Substitutions in a nanobody directed at a cold-shock domain protein

The site on this target, a CSD domain-containing protein from Rhodobacterales, posed a problem of mixed chemistry. Valine, isoleucine and methionine side chains on a short helix and neighboring strands lay among a glutamate and several arginines. A binder had to cover the nonpolar surface while accommodating the charges beside it.

Target sequence: MALEPARVKWFDKGKGFGFANVFGAADDVFIHAEVLRVSGLSDLMAGEAVALRIIAGRRGRMAVQVLPWDAATRTAA

Starting nanobody: QVQLQESGGGLVQPGGSLRLSCAASGSVSSILSTGWYRQPPGKQREWVATIIGEVLILYADSVKGRFAISRDNAKNTVYLQMNDLKPEDTAVYYCNAITRSGQSWGQGTQVTVSS

Co-folded model of the target and the binder:
């Protein structure tokens, strides 16, 4: 499962989710707050560069891991 | 490193049930999520179900309502309960663990649904 480069569109801590746009893709990727928590992150800022591992869900694509961009080069396996 | 071993596959009639196990060993505290994937004959590997952290469980549309993923933390084992099996569920089933440093795959277990 590849790491995909993306940019955070927005994340709402109150609602517990947000979205990122994968570079070169038209659709947004859903990010659940629990995925942030297990990834060791507490928040995401709009415009932040991240790397995502992604699954195809019922209503679109969803992240199963979020890494800060500079950390992603050490975890690409 | 994390090592994963699947078990519980076999031959079953349509409508039957199987429970797959994914036993994890090694650096198991580094596991963030565990997922099940399957590769049908002649097809690409496809996502089935994932358990993430404490509260998030996700299923592919084709298995929702028939399959249930669960985890036993004391045994470091994730299960896939497969009910109401259909011929199209025939595949090699793999588990995957995502860790802070990467990911691990098991060797796979064959599930065959045939009358």
């Amino acid at each position: 499962m590849a790491l995909e480069p993306a940019r955070v569109k927005w994340f709402d801590k109150g609602k517990g989710f947000g979205f990122a746009n994968v570079f070169g893709a038209a659709d947004d990727v859903f990010i659940h707050a629990e995925v942030l928590r297990v990834s060791g992150l507490s928040d995401l800022m709009a415009g932040e560069a991240v790397a995502l591992r992604i699954i195809a869900g019922r209503r679109g694509r969803m992240a199963v891991q979020v890494l800060p961009w500079d950390a992603a080069t050490r975890t690409a396996a | 490193q994390v090592q994963l071993q699947e078990s519980g596959g076999g031959l079953v009639q349509p409508g039957g049930s199987l429970r797959l196990s994914c036993a994890a060993s090694g650096s198991v505290s580094s596991i963030l999520s565990t997922g099940w994937y399957r590769q049908p004959p002649g097809k690409q590997r496809e996502w089935v179900a994932t358990i993430i952290g404490e509260v998030l469980i996700l299923y592919a549309d084709s298995v929702k309502g028939r399959f249930a993923i669960s985890r036993d933390n004391a045994k470091n084992t994730v299960y896939l309960q497969m009910n109401d099996l259909k011929p199209e569920d025939t595949a090699v089933y793999y588990c995957n663990a995502i860790t802070r440093s990467g990911q691990s795959w098991g060797q796979g277990t064959q599930v065959t649904v045939s009358s």

All structures and changes in binding described here were computed, and none was checked by experiment. Residues are numbered sequentially along each chain, not by an antibody scheme. Every substitution was made in the binder, on the best design so far, called the parent.

Round 1 tested L58F in CDR2, and the predicted effect was negative. Binder Leu58 had rested against target Met62, whereas the phenylalanine variant had no reliable pose. The rigid ring may have fitted poorly in these surroundings.

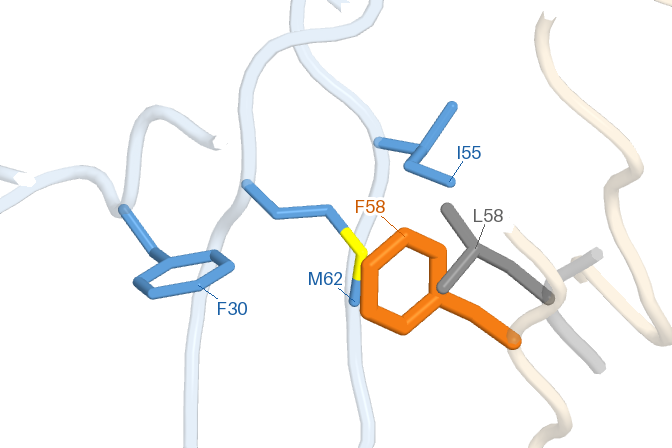
L58F with target Phe30, Ile55 and Met62, showing the old side chain in gray, the new one in orange and target residues in blue. Only one of the repeated predictions is pictured each time, with dashes for its possible hydrogen bonds; the description keeps to bonds found in a majority of the models.

Round 2 introduced G102S in CDR3, which the calculation neither favored nor disfavored. Binder Gly102 had only grazed target Arg53, and serine made no lasting contact, suggesting a peripheral position. The parent was kept.

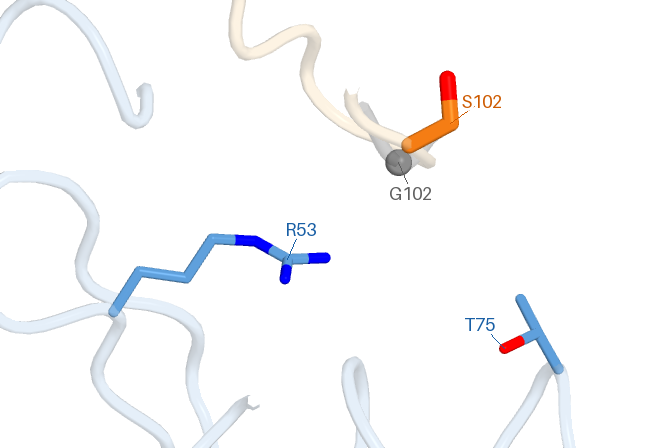
G102S with target Arg53 and Thr75.

In round 3, V55G and L58I together had a neutral predicted effect. Glycine gave up the contact of binder Val55 with target Glu34, while isoleucine stayed against target Met62. Binder Glu54 gained a salt bridge to target Arg37. Loss and gain may have canceled, and neither substitution was retained.

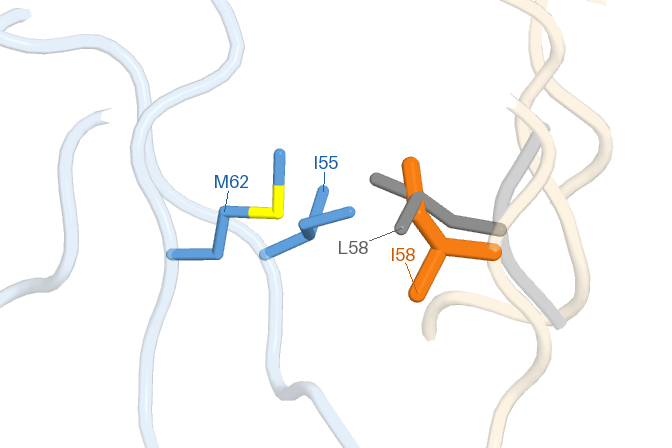
L58I with target Ile55 and Met62.

Round 4 paired L56H with Q103W and was strongly disfavored by the calculation. Binder Leu56 had lain against target His32 and Glu34, and binder Gln103 had touched target Met1 and hydrogen-bonded to its backbone. No dependable pose emerged, so either the polar histidine or the bulky tryptophan could have been responsible.

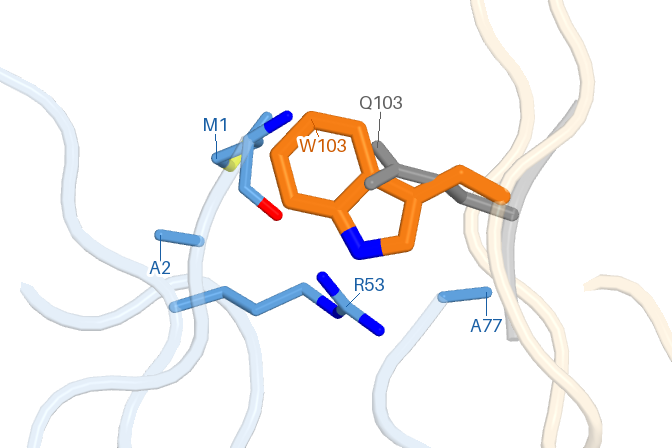
Q103W, overlaid on the parent's pose, with target Met1, Ala2, Arg53 and Ala77.

For G53V in round 5, the predicted effect was strongly negative. Binder Gly53 in CDR2 had just brushed target Glu34, Arg37 and Val38, and the variant could not be placed with confidence. A branched side chain may have crowded the helix or strained a loop that needed glycine's flexibility.

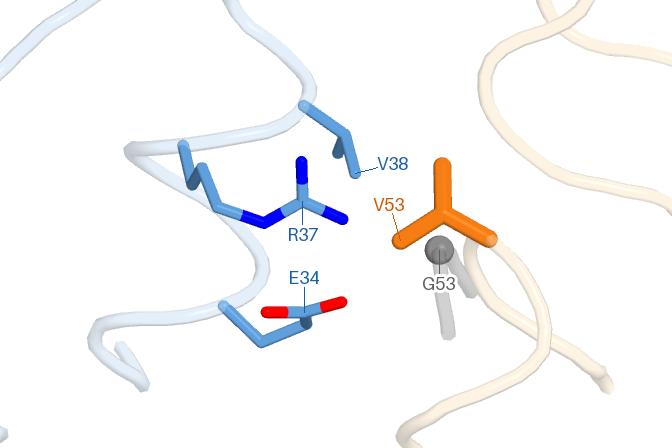
G53V, overlaid on the parent's pose, with target Glu34, Arg37 and Val38.

Round 6 combined S101T and G102S, leaving predicted binding essentially unchanged. The original CDR3 residues had made only glancing contact with target Thr75 and Arg53, respectively, and neither replacement engaged the target consistently. The parent stayed.

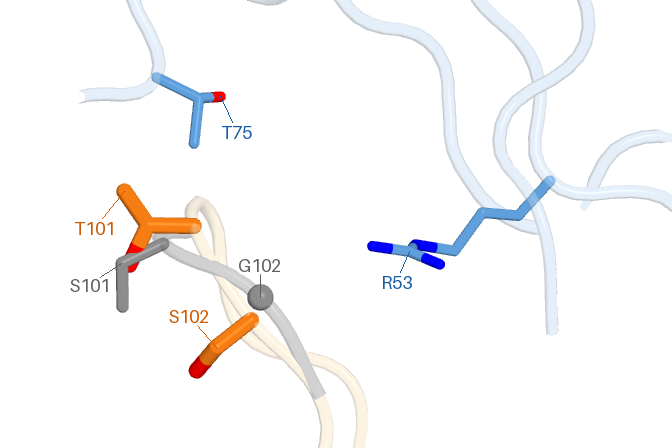
S101T and G102S with target Arg53 and Thr75.

Round 7 tried L58M, and the predicted effect was neutral. Methionine met target Met62 as leucine had. One flexible nonpolar side chain apparently served as well as another, and leucine remained.

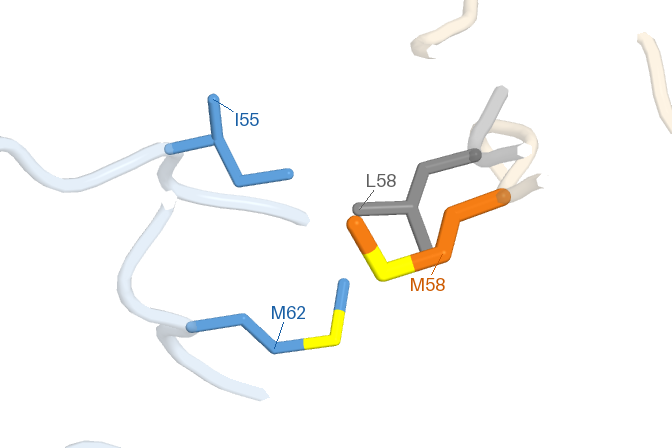
L58M with target Ile55 and Met62.

Round 8 brought in V55M and I98V, a pair disfavored by the calculation. Binder Val55 had contacted target Glu34, and Ile98 in CDR3 had reached target Met1, Arg53, Val64 and Gln65. Shortening such a well-connected residue could have loosened the packing, but the pose was uncertain and the methionine might equally have contributed.

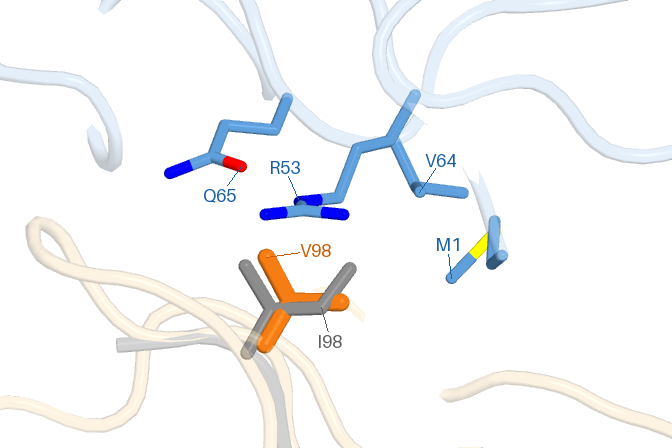
I98V with target Met1, Arg53, Val64 and Gln65.

In round 9, L58W with Q103Y had a large negative predicted effect. Big rings replaced the binder residues that had touched target Met62 and Met1, and no convincing pose resulted. Crowding at either position was plausible.

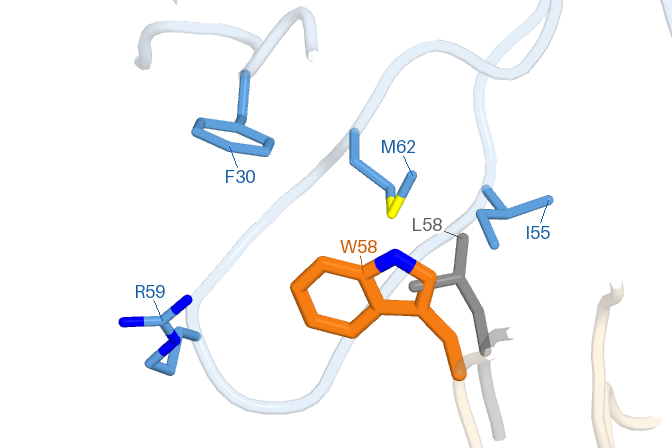
L58W with target Phe30, Ile55, Arg59 and Met62.

Round 10 joined L56H to S101N, and the calculation disfavored it. The variant's placement was unreliable. Binder Leu56 had packed against target His32 and Glu34, while Ser101 had scarcely reached target Thr75. Histidine, shared with round 4, was therefore the likelier cause, though it was never tested alone.

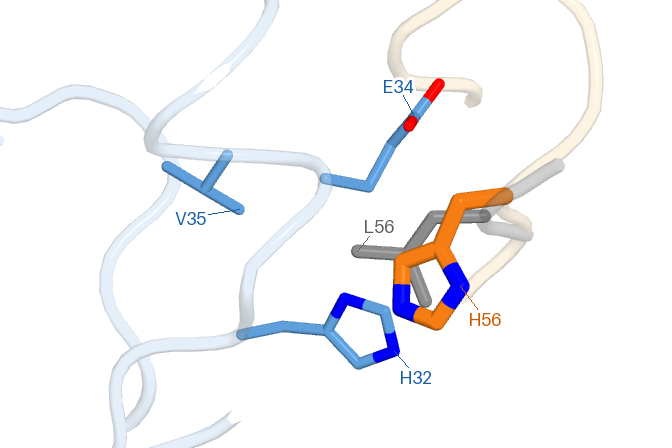
L56H, overlaid on the parent's pose, with target His32, Glu34 and Val35.

Round 11 made R100Y in CDR3, with a strongly negative predicted effect. Binder Arg100 had only skimmed target Val38 and Gln65, yet the tyrosine variant lacked a trustworthy pose. Those faint contacts did not explain so large a loss.

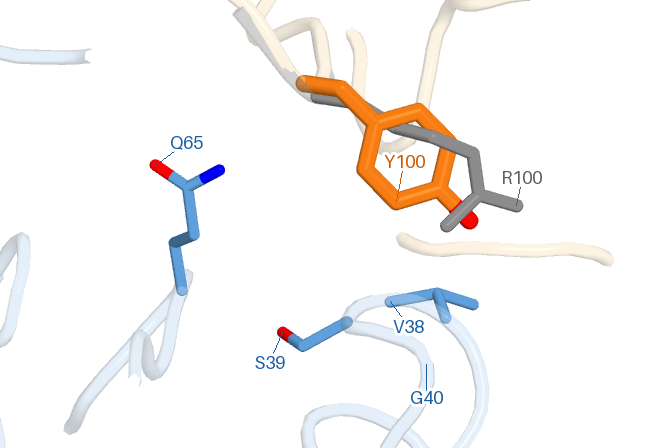
R100Y, overlaid on the parent's pose, with target Val38, Ser39, Gly40 and Gln65.

L58R and N96A, in round 12, were heavily disfavored by the calculation. Binder Leu58 had covered target Met62, and Asn96 in CDR3 had made marginal contact with target Met1. No secure pose was found. A charge on the nonpolar patch may have been costly, although losing the asparagine could also have mattered.

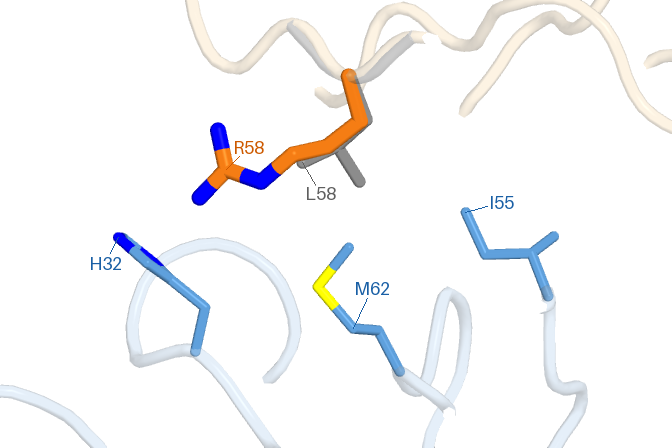
L58R, overlaid on the parent's pose, with target His32, Ile55 and Met62.

Round 13 tested V55D, and the predicted effect was negative. Where binder Val55 had packed against target Glu34, aspartate put one negative charge near another. Repulsion was the likely reason, since simply removing the side chain had been tolerated in round 3.

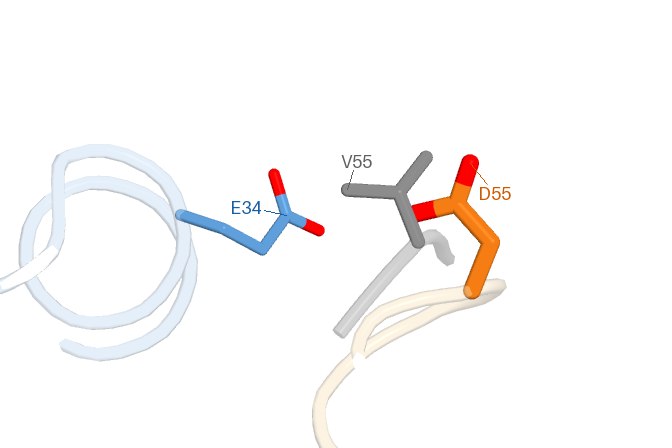
V55D with target Glu34.

Round 14 combined I52V and L58Y in CDR2, and the predicted effect was strongly positive. Binder Val52 kept isoleucine's contacts with target Val35 and Val64, while Tyr58 extended from target Met62 to target Ile55. In the binder framework, Trp47 gained contact with target Met62, and Lys64 no longer sat near the like charge of target Arg58. Given the result with phenylalanine, the tyrosine hydroxyl or room freed by the smaller valine may have mattered, but the substitutions were not separated. This variant became the parent.

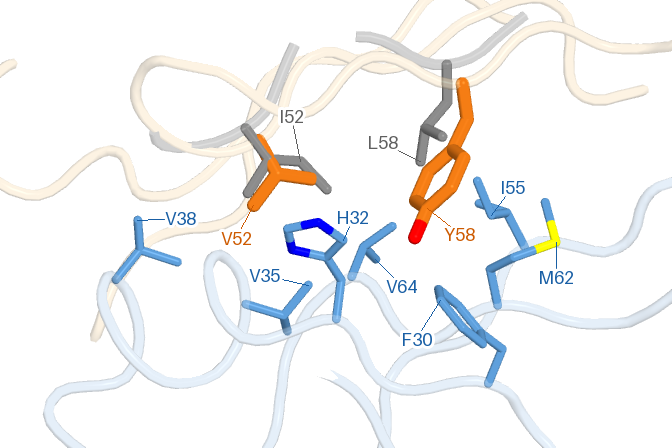
I52V and L58Y with target Phe30, His32, Val35, Val38, Ile55, Met62 and Val64.

Round 15 introduced L32N in CDR1, which was favored by the calculation. In the parent, binder Leu32 had touched target Val38 and Gln65. Asparagine kept only Val38, and binder Thr50 came against target Val64. A more polar residue may have suited this edge and let CDR2 settle closer. The substitution was carried forward.

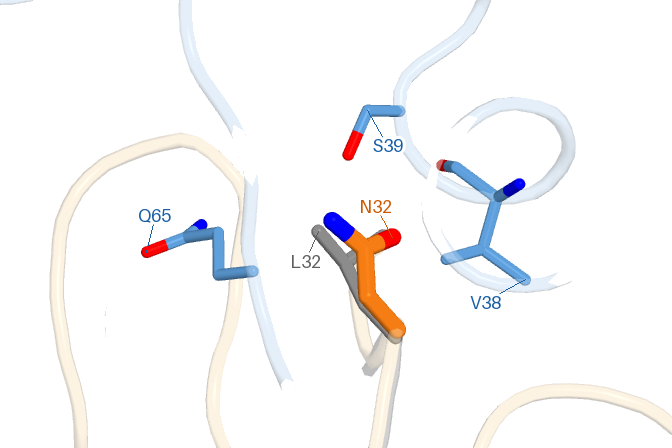
L32N with target Val38, Ser39 and Gln65.

In round 16, Y58N and T99E produced a large negative predicted effect. Binder Asn58 held target Met62 but lost target Ile55, while Glu99 in CDR3 preserved threonine's backbone hydrogen bond to target Gln65. Binder Leu56 picked up target Met62, and Thr50 lost target Val64. Reduced nonpolar coverage was a reasonable explanation, though the added charge could have contributed.

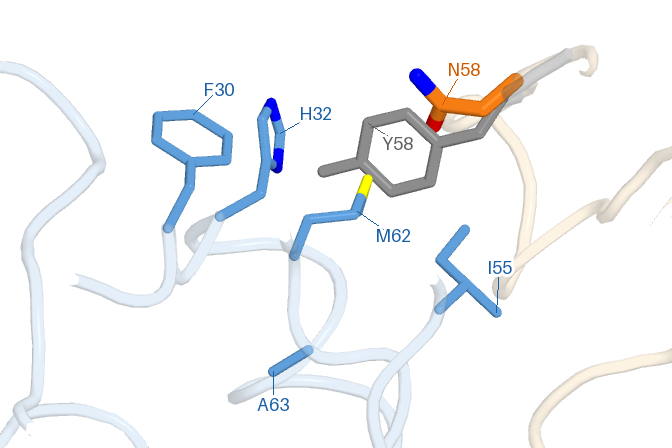
Y58N with target Phe30, His32, Ile55, Met62 and Ala63.

Round 17 paired Y58L with G102S and was disfavored by the calculation. Leucine still reached target Ile55 and Met62, and serine made no persistent contact. Binder Gln103 gained target Arg53, but Thr50 again lost target Val64. Because G102S had been neutral on the earlier parent, the result suggested that tyrosine filled its site better than leucine here.

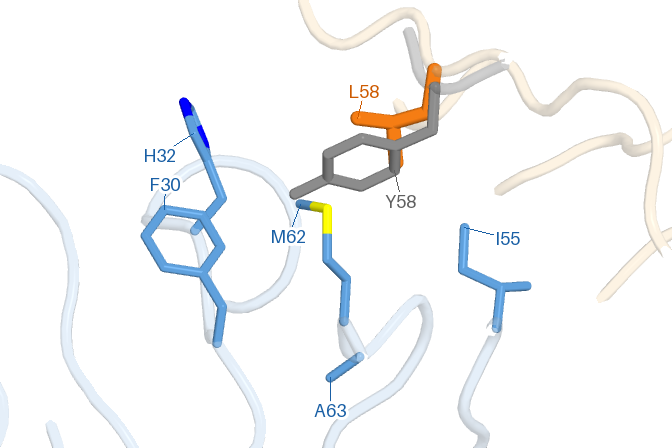
Y58L with target Phe30, His32, Ile55, Met62 and Ala63.

Round 18 combined G102S and Q103L, for a positive predicted effect. Binder Leu103 gave up glutamine's hydrogen bond to the backbone of target Met1 but packed against both Met1 and Arg53, while Ser102 had no stable contact. Binder Ile98 lost target Met1 and Val64. Leucine's nonpolar packing probably supplied the gain, although it was not tested alone. Both substitutions were kept.

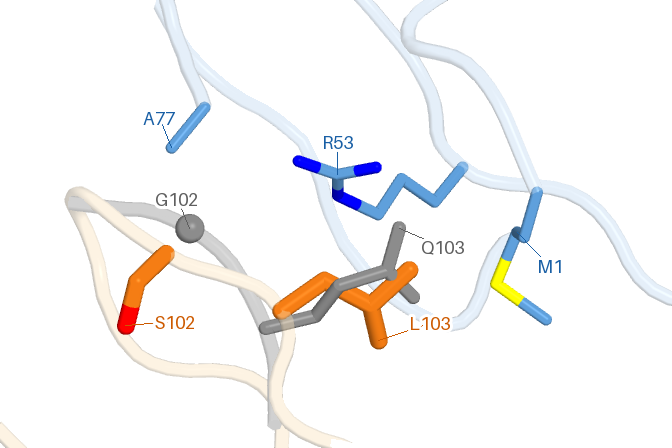
Q103L and G102S with target Met1, Arg53 and Ala77.

The round 18 design was the best overall, carrying L32N, I52V, L58Y, G102S and Q103L. The calculation strongly favored it over the start and placed its interface with confidence.

Final nanobody: QVQLQESGGGLVQPGGSLRLSCAASGSVSSINSTGWYRQPPGKQREWVATIVGEVLIYYADSVKGRFAISRDNAKNTVYLQMNDLKPEDTAVYYCNAITRSSLSWGQGTQVTVSS

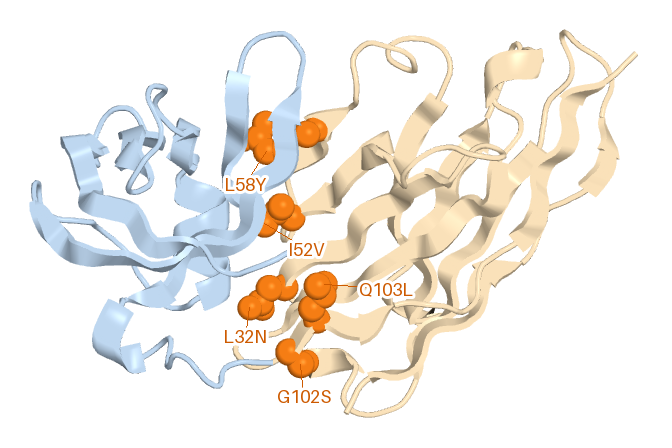
The final complex, with the target in pale blue, the binder in pale orange and side chains that differ from the start as orange spheres.

For this target, the predictions favored closely fitted, largely nonpolar packing at the center. Binder Trp47 and Tyr58 covered target Ile55 and Met62, with tyrosine favored in the company of a small Val52 against target Val35, Val38 and Val64. Binder Leu56 lay on target His32 and Glu34. In CDR3, aliphatic side chains suited position 98, against target Arg53 and Gln65, and position 103, against target Met1 and Arg53. Polar contacts mostly involved backbone atoms: in the final model, binder Asn32 hydrogen-bonded to the main chain of target Val38, Glu54 and Val55 made backbone bonds with target Glu34, and Thr99 made one with target Gln65.

The predictions favored keeping binder Gly53 and Arg100 and avoiding an acid at binder position 55, while positions 101 and 102 tolerated small polar residues. Phenylalanine at 58 was disfavored with Ile52 present. On the weaker evidence of paired substitutions, the predictions also argued against histidine at 56, tryptophan, arginine or asparagine at 58, and large rings at 103.